# An antibody Fv against a SPOR domain-containing protein

The site on this SPOR domain-containing protein from Acidobacteriota posed a mixed chemical problem: a binder had to cover hydrophobic side chains, satisfy exposed backbone groups and accommodate nearby arginines and lysines. All structures and binding effects were predicted by computer rather than measured.

Target sequence: MLILQSETKFANGRYPSRIVLRQVKSSLYATHIKIMPPDAEPYFILGCYFSKLEEAKANFRKRCEEIGVSTEPDVIFGQNAN

Starting Fv: VH: EVQLVESGGGLVQPGGSLRLSCAASGFTLSNSVIHWVRQAPGKGLEWVASILSLLGLTYYADSVKGRFTISADTSKNTAYLQMNSLRAEDTAVYYCARDEVRGGFYEGLGYWGQGTLVTVSS VL: DIQMTQSPSSLSASVGDRVTITCRASQSIYDNLAWYQQKPGKAPKLLIYSADSLESGVPSRFSGSRSGTDFTLTISSLQPEDFATYYCQQDHGSPVTFGEGTKVEIK

Computed backbone of the complex, before any changes:
């Protein structure tokens, strides 16, 4: 289940990417970097895992700062975890 | 075919420097996490550094912070490990490796180079 | 850091034997564990990812399992090509850490 995502970072000649925070299962949360090729399915790398949501949110913010992006709004109607 | 080929190992004195290369083929290196993992003679595996050059992200083991620098040249599809202030305990075979992707997630180091030997000795 | 305690450090076995190798994580890592095989002078080869999932091209005699923080690699019937050193690796948290290795030798 997607909980938070950053704005998309664009770079010349590189795939768009964003930071995501997901609930993987009960009491397991993960942040990842989501890579979004224009002609293939997105993929997720450099996962960090947490048992507490507030720790995952703190990590999410730190990772957003590392790549210079802001948080987008929370999950929007029609956007579900895949 | 995905391949990783390390080069640049050799004999160096303590306090010296070397630059290792990891040439990638069959994939775009900057879109993947590249790891350096080393193995001292007769010892186990030790993670050294990682890079995701797409986002300018680098990570280092505490044992090498401040001495080693991981980088990449996207035009050559090659990652580098600049090793400075080398010590005897840095003597090892150095591997570069890439995570494997399954179901959209990277899991395990599925691709490894052959390794390059660095010997730090007087 | 997450410590991976691997045992035994070595074992001797005969072709056809069932071999079991264990790793214990110092904290919960869920299923974020991989197993590697390494032969002398060669790079490690990925066998198992996500604790129990077999890598493509790896023989079905290899299997992985988890019970809490204890992880097991099993070779159901040891073959001559399986004499090697085996490593576990966690990728749950930074830094990535490996077990100390288990050398499987011919008896």
């Amino acid at each position: 289940m997607l909980i938070l995502q950053s704005e998309t970072k664009f770079a010349n000649g590189r795939y768009p990417s964003r930071i995501v925070l997901r609930q993987v299962k009960s009491s397991l949360y993960a942040t990842h970097i989501k890579i979004m090729p224009p002609d293939a399915e997105p993929y997720f790398i450099l996962g960090c895992y947490f048992s507490k949501l507030e720790e995952a949110k703190a990590n999410f913010r730190k990772r957003c700062e590392e790549i210079g992006v802001s948080t987008e709004p929370d999950v929007i109607f029609g956007q579900n975890a895949n | 075919e995905v391949q990783l080929v390390e080069s640049g190992g050799g004999l160096v004195q303590p306090g010296g420097s070397l630059r290792l290369s990891c040439a990638a083929s069959g994939f775009t290196l900057s879109n993947s996490v590249i790891h350096w993992v080393r193995q001292a003679p007769g010892k186990g595996l030790e993670w050294v550094a990682s890079i995701l050059s797409l986002l300018g992200l680098t990570y280092y083991a505490d044992s090498v912070k401040g001495r080693f620098t991981i980088s990449a040249d996207t035009s050559k599809n090659t990652a580098y490990l600049q090793m400075n202030s080398l010590r005897a305990e840095d003597t090892a075979v150095y591997y570069c490796a890439r995570d494997e992707v399954r179901g959209g997630f990277y899991e395990g180091l599925g691709y490894w180079g052959q390794g390059t030997l660095v010997t730090v000795s007087s | 850091d997450i410590q991976m305690t691997q045992s035994p450090s070595s074992l001797s076995a005969s072709v056809g034997d069932r071999v079991t190798i264990t790793c214990r994580a110092s904290q919960s890592i869920y299923d974020n564990l991989a197993w590697y095989q390494q032969k002398p002078g060669k790079a490690p080869k990925l066998l198992i990812y996500s604790a129990d999932s077999l890598e493509s091209g790896v023989p079905s005699r290899f299997s992985g399992s988890r019970s809490g923080t204890d992880f097991t690699l099993t070779i159901s019937s040891l073959q001559p090509e399986d004499f090697a050193t085996y490593y576990c690796q966690q990728d749950h948290g930074s830094p990535v850490t490996f077990g100390e290795g288990t050398k499987v030798e011919i008896k």

Numbering is sequential along each chain. Binder residues are marked heavy or light, and all others belong to the target. Each variant was made from the template, the best design up to that point.

## The heavy loops and the rim

The first variant combined heavy N31Y and L54F. Heavy N31 had rested on Y15 and heavy L54 on R14, with backbone hydrogen bonds to Y43 and R14 respectively. The change seemed to hurt predicted binding, and no reliable pose emerged. Two added rings may have crowded this edge.

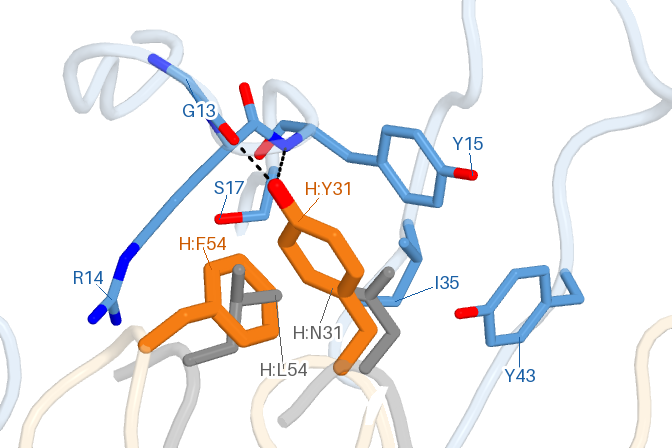
Heavy N31Y and L54F near R14, Y15 and Y43, with old side chains gray, new ones orange and target residues blue. Throughout, dashed lines are the polar contacts of just the one model drawn; the text counts only contacts that most of the models share.

Heavy N31R and L54D came with heavy Y106P, whose tyrosine had covered Y43 and I45 and paired its backbone with F44. My read of the prediction was a probable loss in affinity. The pose was uncertain. Proline lacks an amide hydrogen and may have disturbed the pairing.

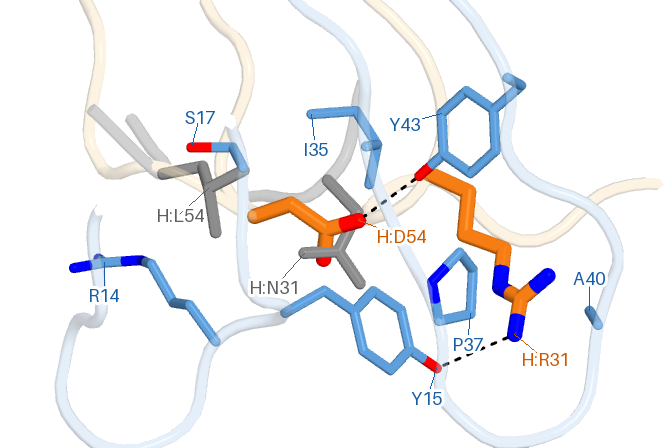
Heavy N31R and L54D near R14, Y15 and Y43.

Heavy L54A, L57W and G104I altered a leucine on R14, a leucine on I67 and a glycine bonded to the F44 backbone. Predicted affinity stood below the template's, without a dependable pose. Isoleucine may have fitted poorly where glycine had approached the strand.

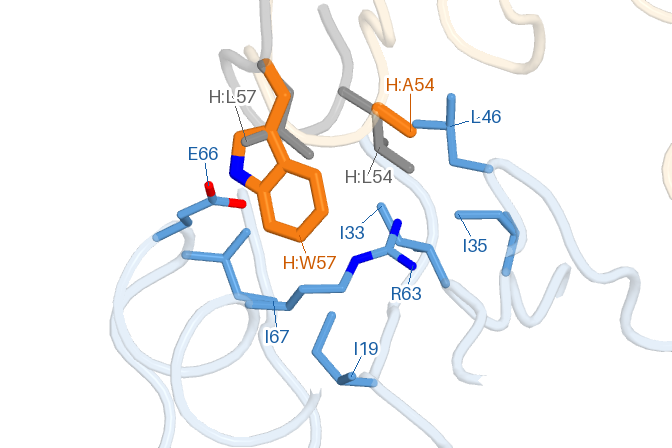
Heavy L54A and L57W, overlaid on the earlier pose, near I35 and I67.

Heavy L57P and light Y30F changed the residues lying against I67 and L28 respectively. Basically, they pushed predicted binding downward. The complex was not placed convincingly, and either a proline-constrained loop or the missing hydroxyl could have been responsible.

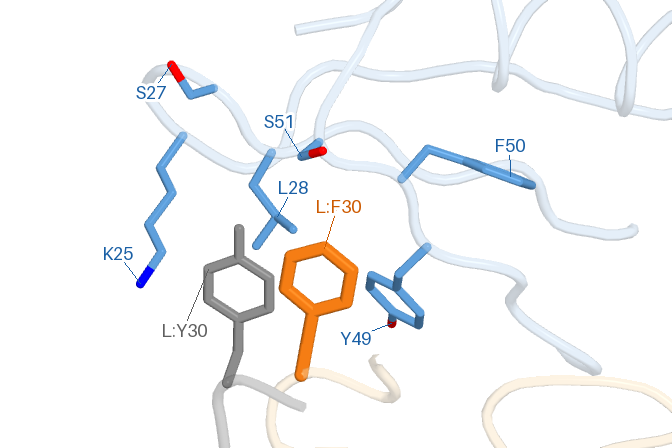
Light Y30F near S27, L28 and Y49.

## The F44 to L46 stretch and its neighbours

Heavy Y106D, on its own, replaced the ring over Y43 and I45. It seemed to help predicted binding. Aspartate gave up Y43, kept the F44 pairing and I45 contact, and added a hydrogen bond to the L46 backbone. Satisfying that backbone plausibly mattered more than aromatic cover. This became the template.

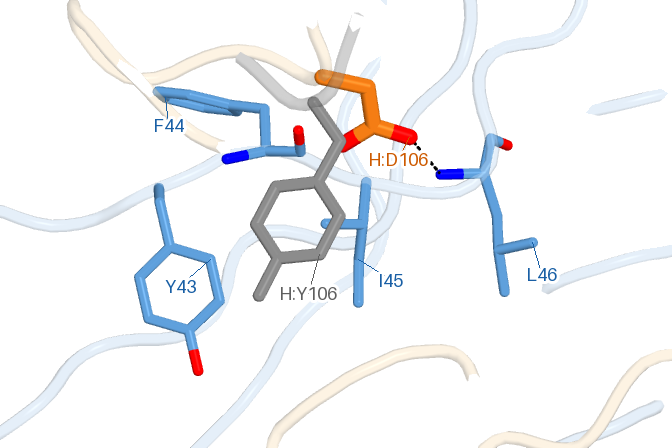
Heavy Y106D beside Y43, F44, I45 and L46.

Heavy L54F and L55Q accompanied the reversal D106Y. In this template, heavy L54 touched R14 and I35, heavy L55 nestled among K9, S17, I33 and I67, and heavy D106 held F44 to L46. I read the prediction as a large loss in affinity, with no trustworthy pose. The reversal undid a favorable swap, and glutamine may have suited the isoleucines poorly.

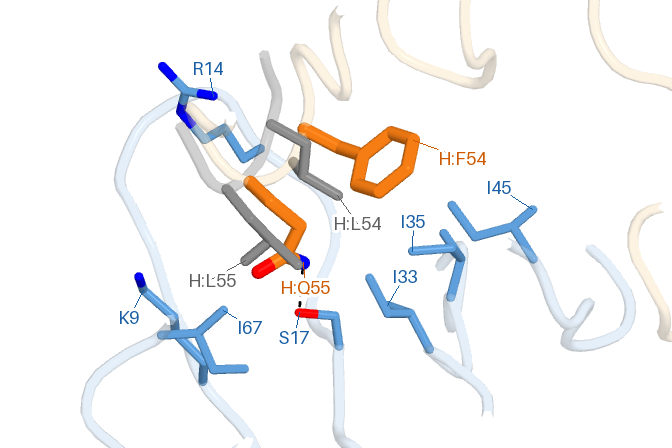
Heavy L55Q and L54F near R14, I33 and I67.

The next variant carried heavy N31Y, Y59M and D106Y, changing the Y15 contact, a ring on L46 and the aspartate bonded to L46. Modelled affinity stood far below the template's, and the pose was unresolved. Losing the aspartate probably contributed, though the three effects were inseparable.

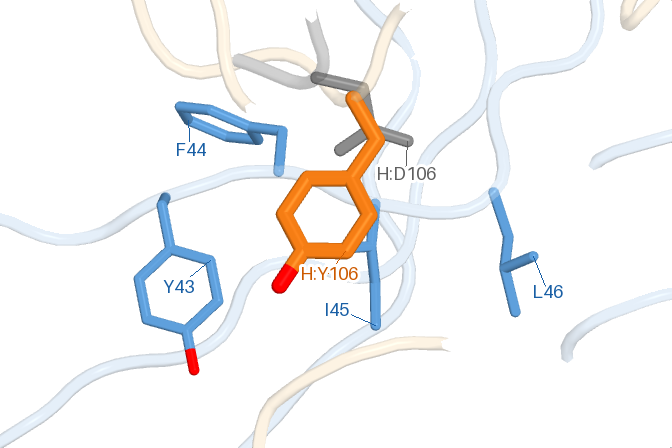
Heavy D106Y beside Y43, F44, I45 and L46.

Heavy V33T and L52P changed two residues covering I45 and L46, the leucine also reaching I33. Together they pushed predicted binding sharply downward and left no credible pose. A hydroxyl and a shorter, rigid residue probably matched this greasy patch badly.

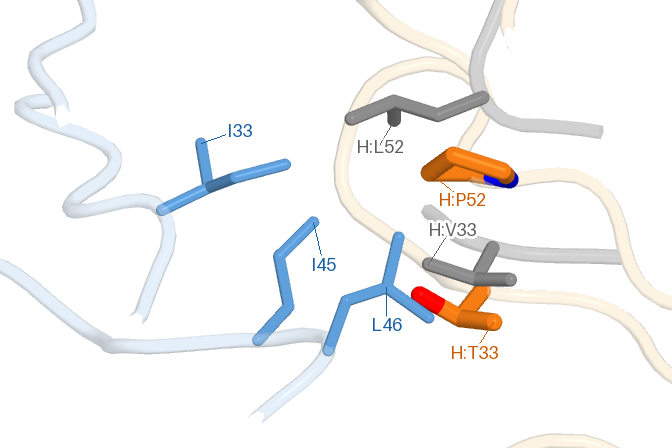
Heavy L52P and V33T near I33, I45 and L46.

Heavy F105I removed a ring set against R22, H32 and F44, while light Y30L removed one that touched L28 and bonded to the S27 backbone. The pair seemed to hurt predicted binding badly. No firm pose remained, perhaps because branched side chains could not replace flat aromatic faces.

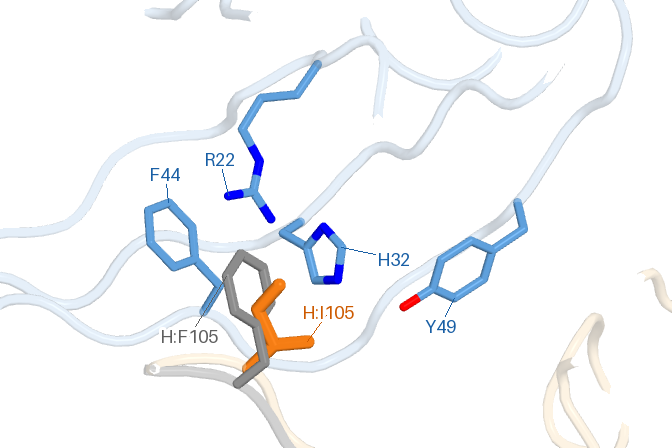
Heavy F105I near R22, H32 and F44.

Heavy L55K and D106F replaced the leucine between I33 and I67 and the aspartate bonded to L46. My reading was a steep predicted drop in affinity, with the placement in doubt. Lysine would have brought positive charge near K9, and phenylalanine could not make the aspartate's hydrogen bond.

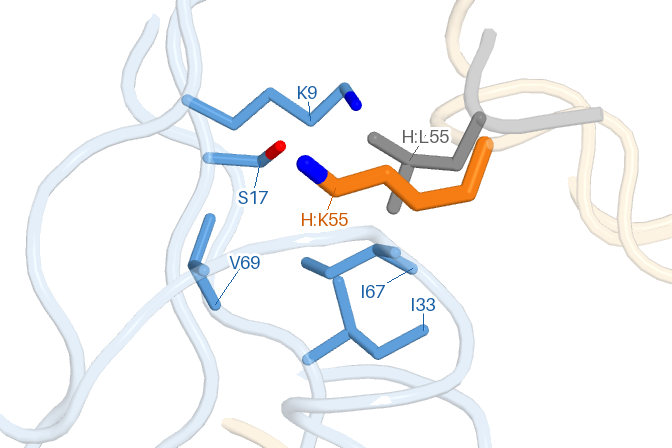
Heavy L55K, overlaid on the earlier pose, near K9, I33 and I67.

Heavy V33I enlarged the valine on I45 and L46, and light D31S replaced an aspartate that only grazed K25. Computed affinity fell well short of the template's. There was no reliable pose to inspect, but the valine's space may have been too tight for another carbon.

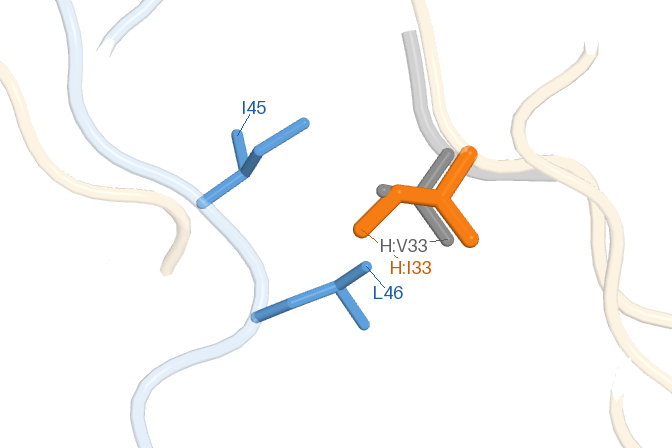
Heavy V33I against I45 and L46.

## The R14 loop and the G47 to Y49 edge

Heavy L54N came with light D91Q and H92D. The leucine had touched R14 and I35, light D91 had brushed G47 and Y49, and light H92 had leaned on Y49. The swaps pushed predicted binding upward. Heavy N54 kept R14 contact and added hydrogen bonds to S17 and the Y15 backbone. Light D92 stayed on Y49 and bonded to its backbone, while light Q91 only skimmed G47.

Heavy N31 and light G93 also gained bonds to the Y15 and G47 backbones respectively, though heavy Y59 left L46. The richer polar network probably explained the gain, which belonged to no single swap. All three were carried forward.

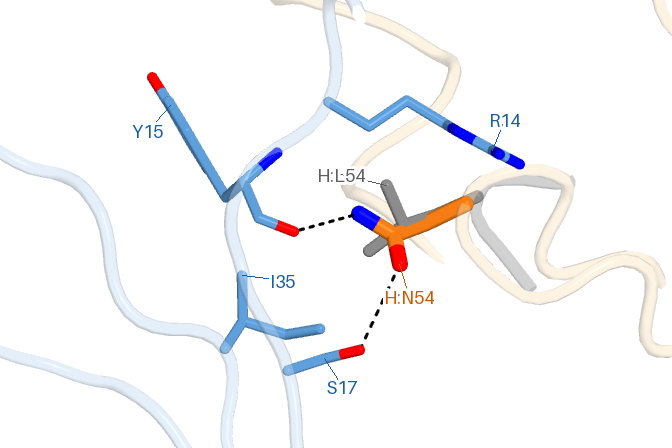
Heavy L54N near R14, Y15, S17 and I35.

Heavy L55S and F105K with light D92E altered the contacts at I33 and I67, at R22, H32 and F44, and at Y49. This appeared very damaging to predicted binding, and the pose became uncertain. Lost hydrophobic surface and a lysine facing R22 were plausible causes.

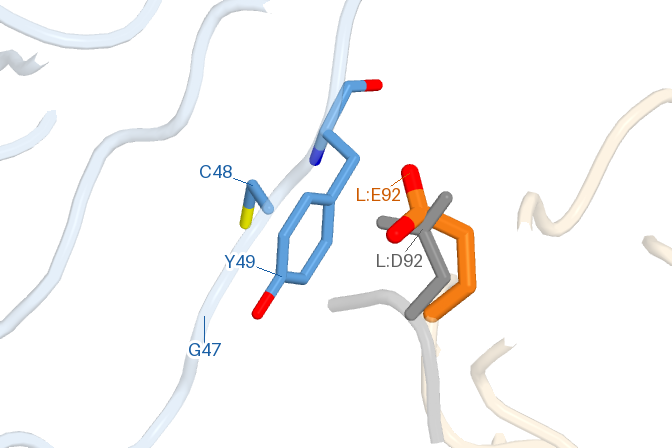
Light D92E, overlaid on the earlier pose, near G47, C48 and Y49.

Heavy V33A, L52I and S53T changed the pair covering I45 and L46 and a serine whose backbone bonded to R14. I took the prediction as a major loss in affinity. No convincing pose was found, which suggested that this patch required a particular shape as well as hydrophobicity.

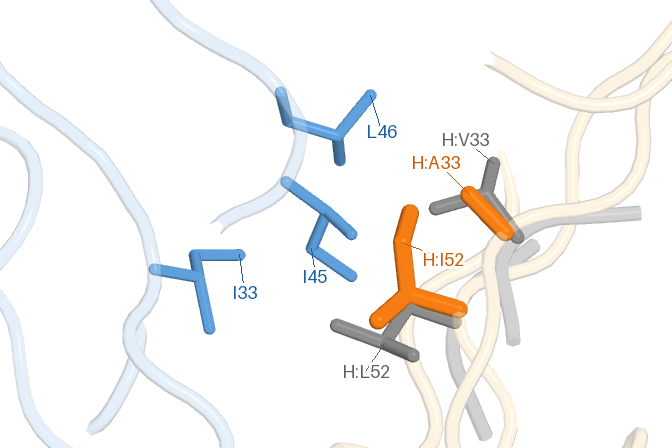
Heavy L52I and V33A near I33, I45 and L46.

## The periphery

Heavy G108A and light D31K changed residues without steady target contacts. Predicted affinity stood far above the template's. Neither new residue held the target, but heavy E107 now touched I45 and bonded to the L46 backbone, and heavy Y59 regained L46. Heavy D106 lost its F44 pairing and I45 contact, and heavy N54 its S17 bond. Alanine may have reshaped CDR-H3, but the contacts did not establish which swap mattered. Both entered the template.

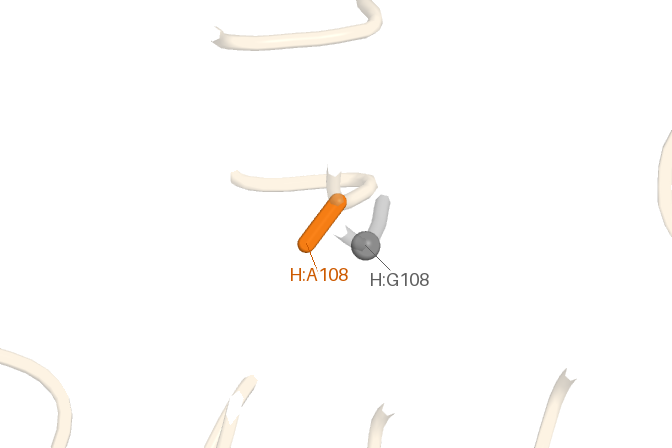
Heavy G108A, with no target residue close enough to draw.

Heavy N31R, alone, replaced the asparagine that rested on Y15 and bonded to its backbone. It pushed predicted binding downward. Arginine kept the packing and the Y43 bond but hydrogen-bonded to the Y15 side chain instead. Heavy S53 and N54 regained bonds to R14 and S17 respectively. The shorter asparagine probably fitted the Y15 backbone better, and the template stayed.

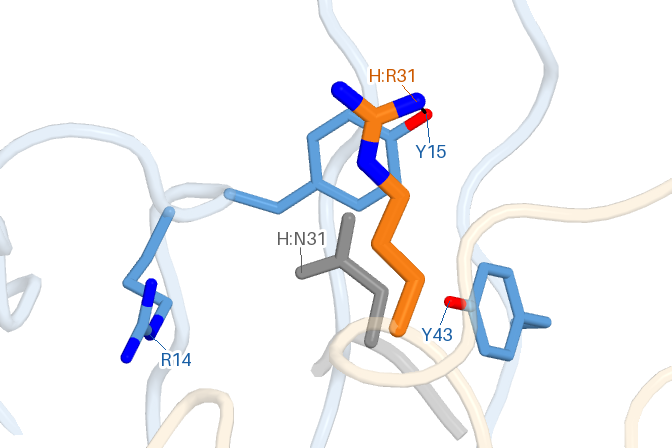
Heavy N31R near R14, Y15 and Y43.

## What the target wanted

The best design carried heavy L54N, Y106D and G108A with light D31K, D91Q and H92D. It had a confidently modelled interface and was predicted to bind far better than the start.

Final Fv: VH: EVQLVESGGGLVQPGGSLRLSCAASGFTLSNSVIHWVRQAPGKGLEWVASILSNLGLTYYADSVKGRFTISADTSKNTAYLQMNSLRAEDTAVYYCARDEVRGGFDEALGYWGQGTLVTVSS VL: DIQMTQSPSSLSASVGDRVTITCRASQSIYKNLAWYQQKPGKAPKLLIYSADSLESGVPSRFSGSRSGTDFTLTISSLQPEDFATYYCQQQDGSPVTFGEGTKVEIK

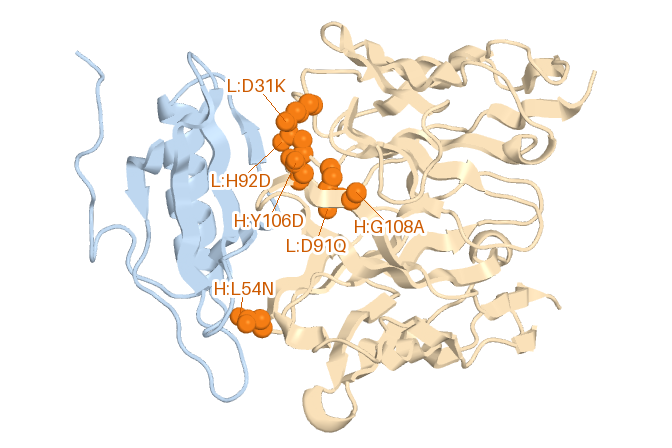
The final complex, target pale blue and binder pale orange, with side chains changed from the start as orange spheres.

The predictions favored close-fitting hydrophobic residues over I33, I45, L46 and I67, supplied by heavy V33, L52, L55, L57 and Y59. They also favored rings at heavy F105, against R22, H32 and F44, and at light Y30, against V24, L28 and Y49.

Around that core, they favored hydrogen bonds to the target backbone: heavy N31 and N54 at Y15, heavy G104 at F44, heavy E107 at L46 and G47, light G93 at G47, and light D92 at Y49. Aspartate beat tyrosine at heavy 106, although it had left the main contacts by the end.

The predictions disfavored arginine at heavy 31. They also weighed against prolines in the contact loops, resizing heavy V33, polar residues at heavy 55 and losing the heavy F105 ring, though those cautions rested on combined swaps.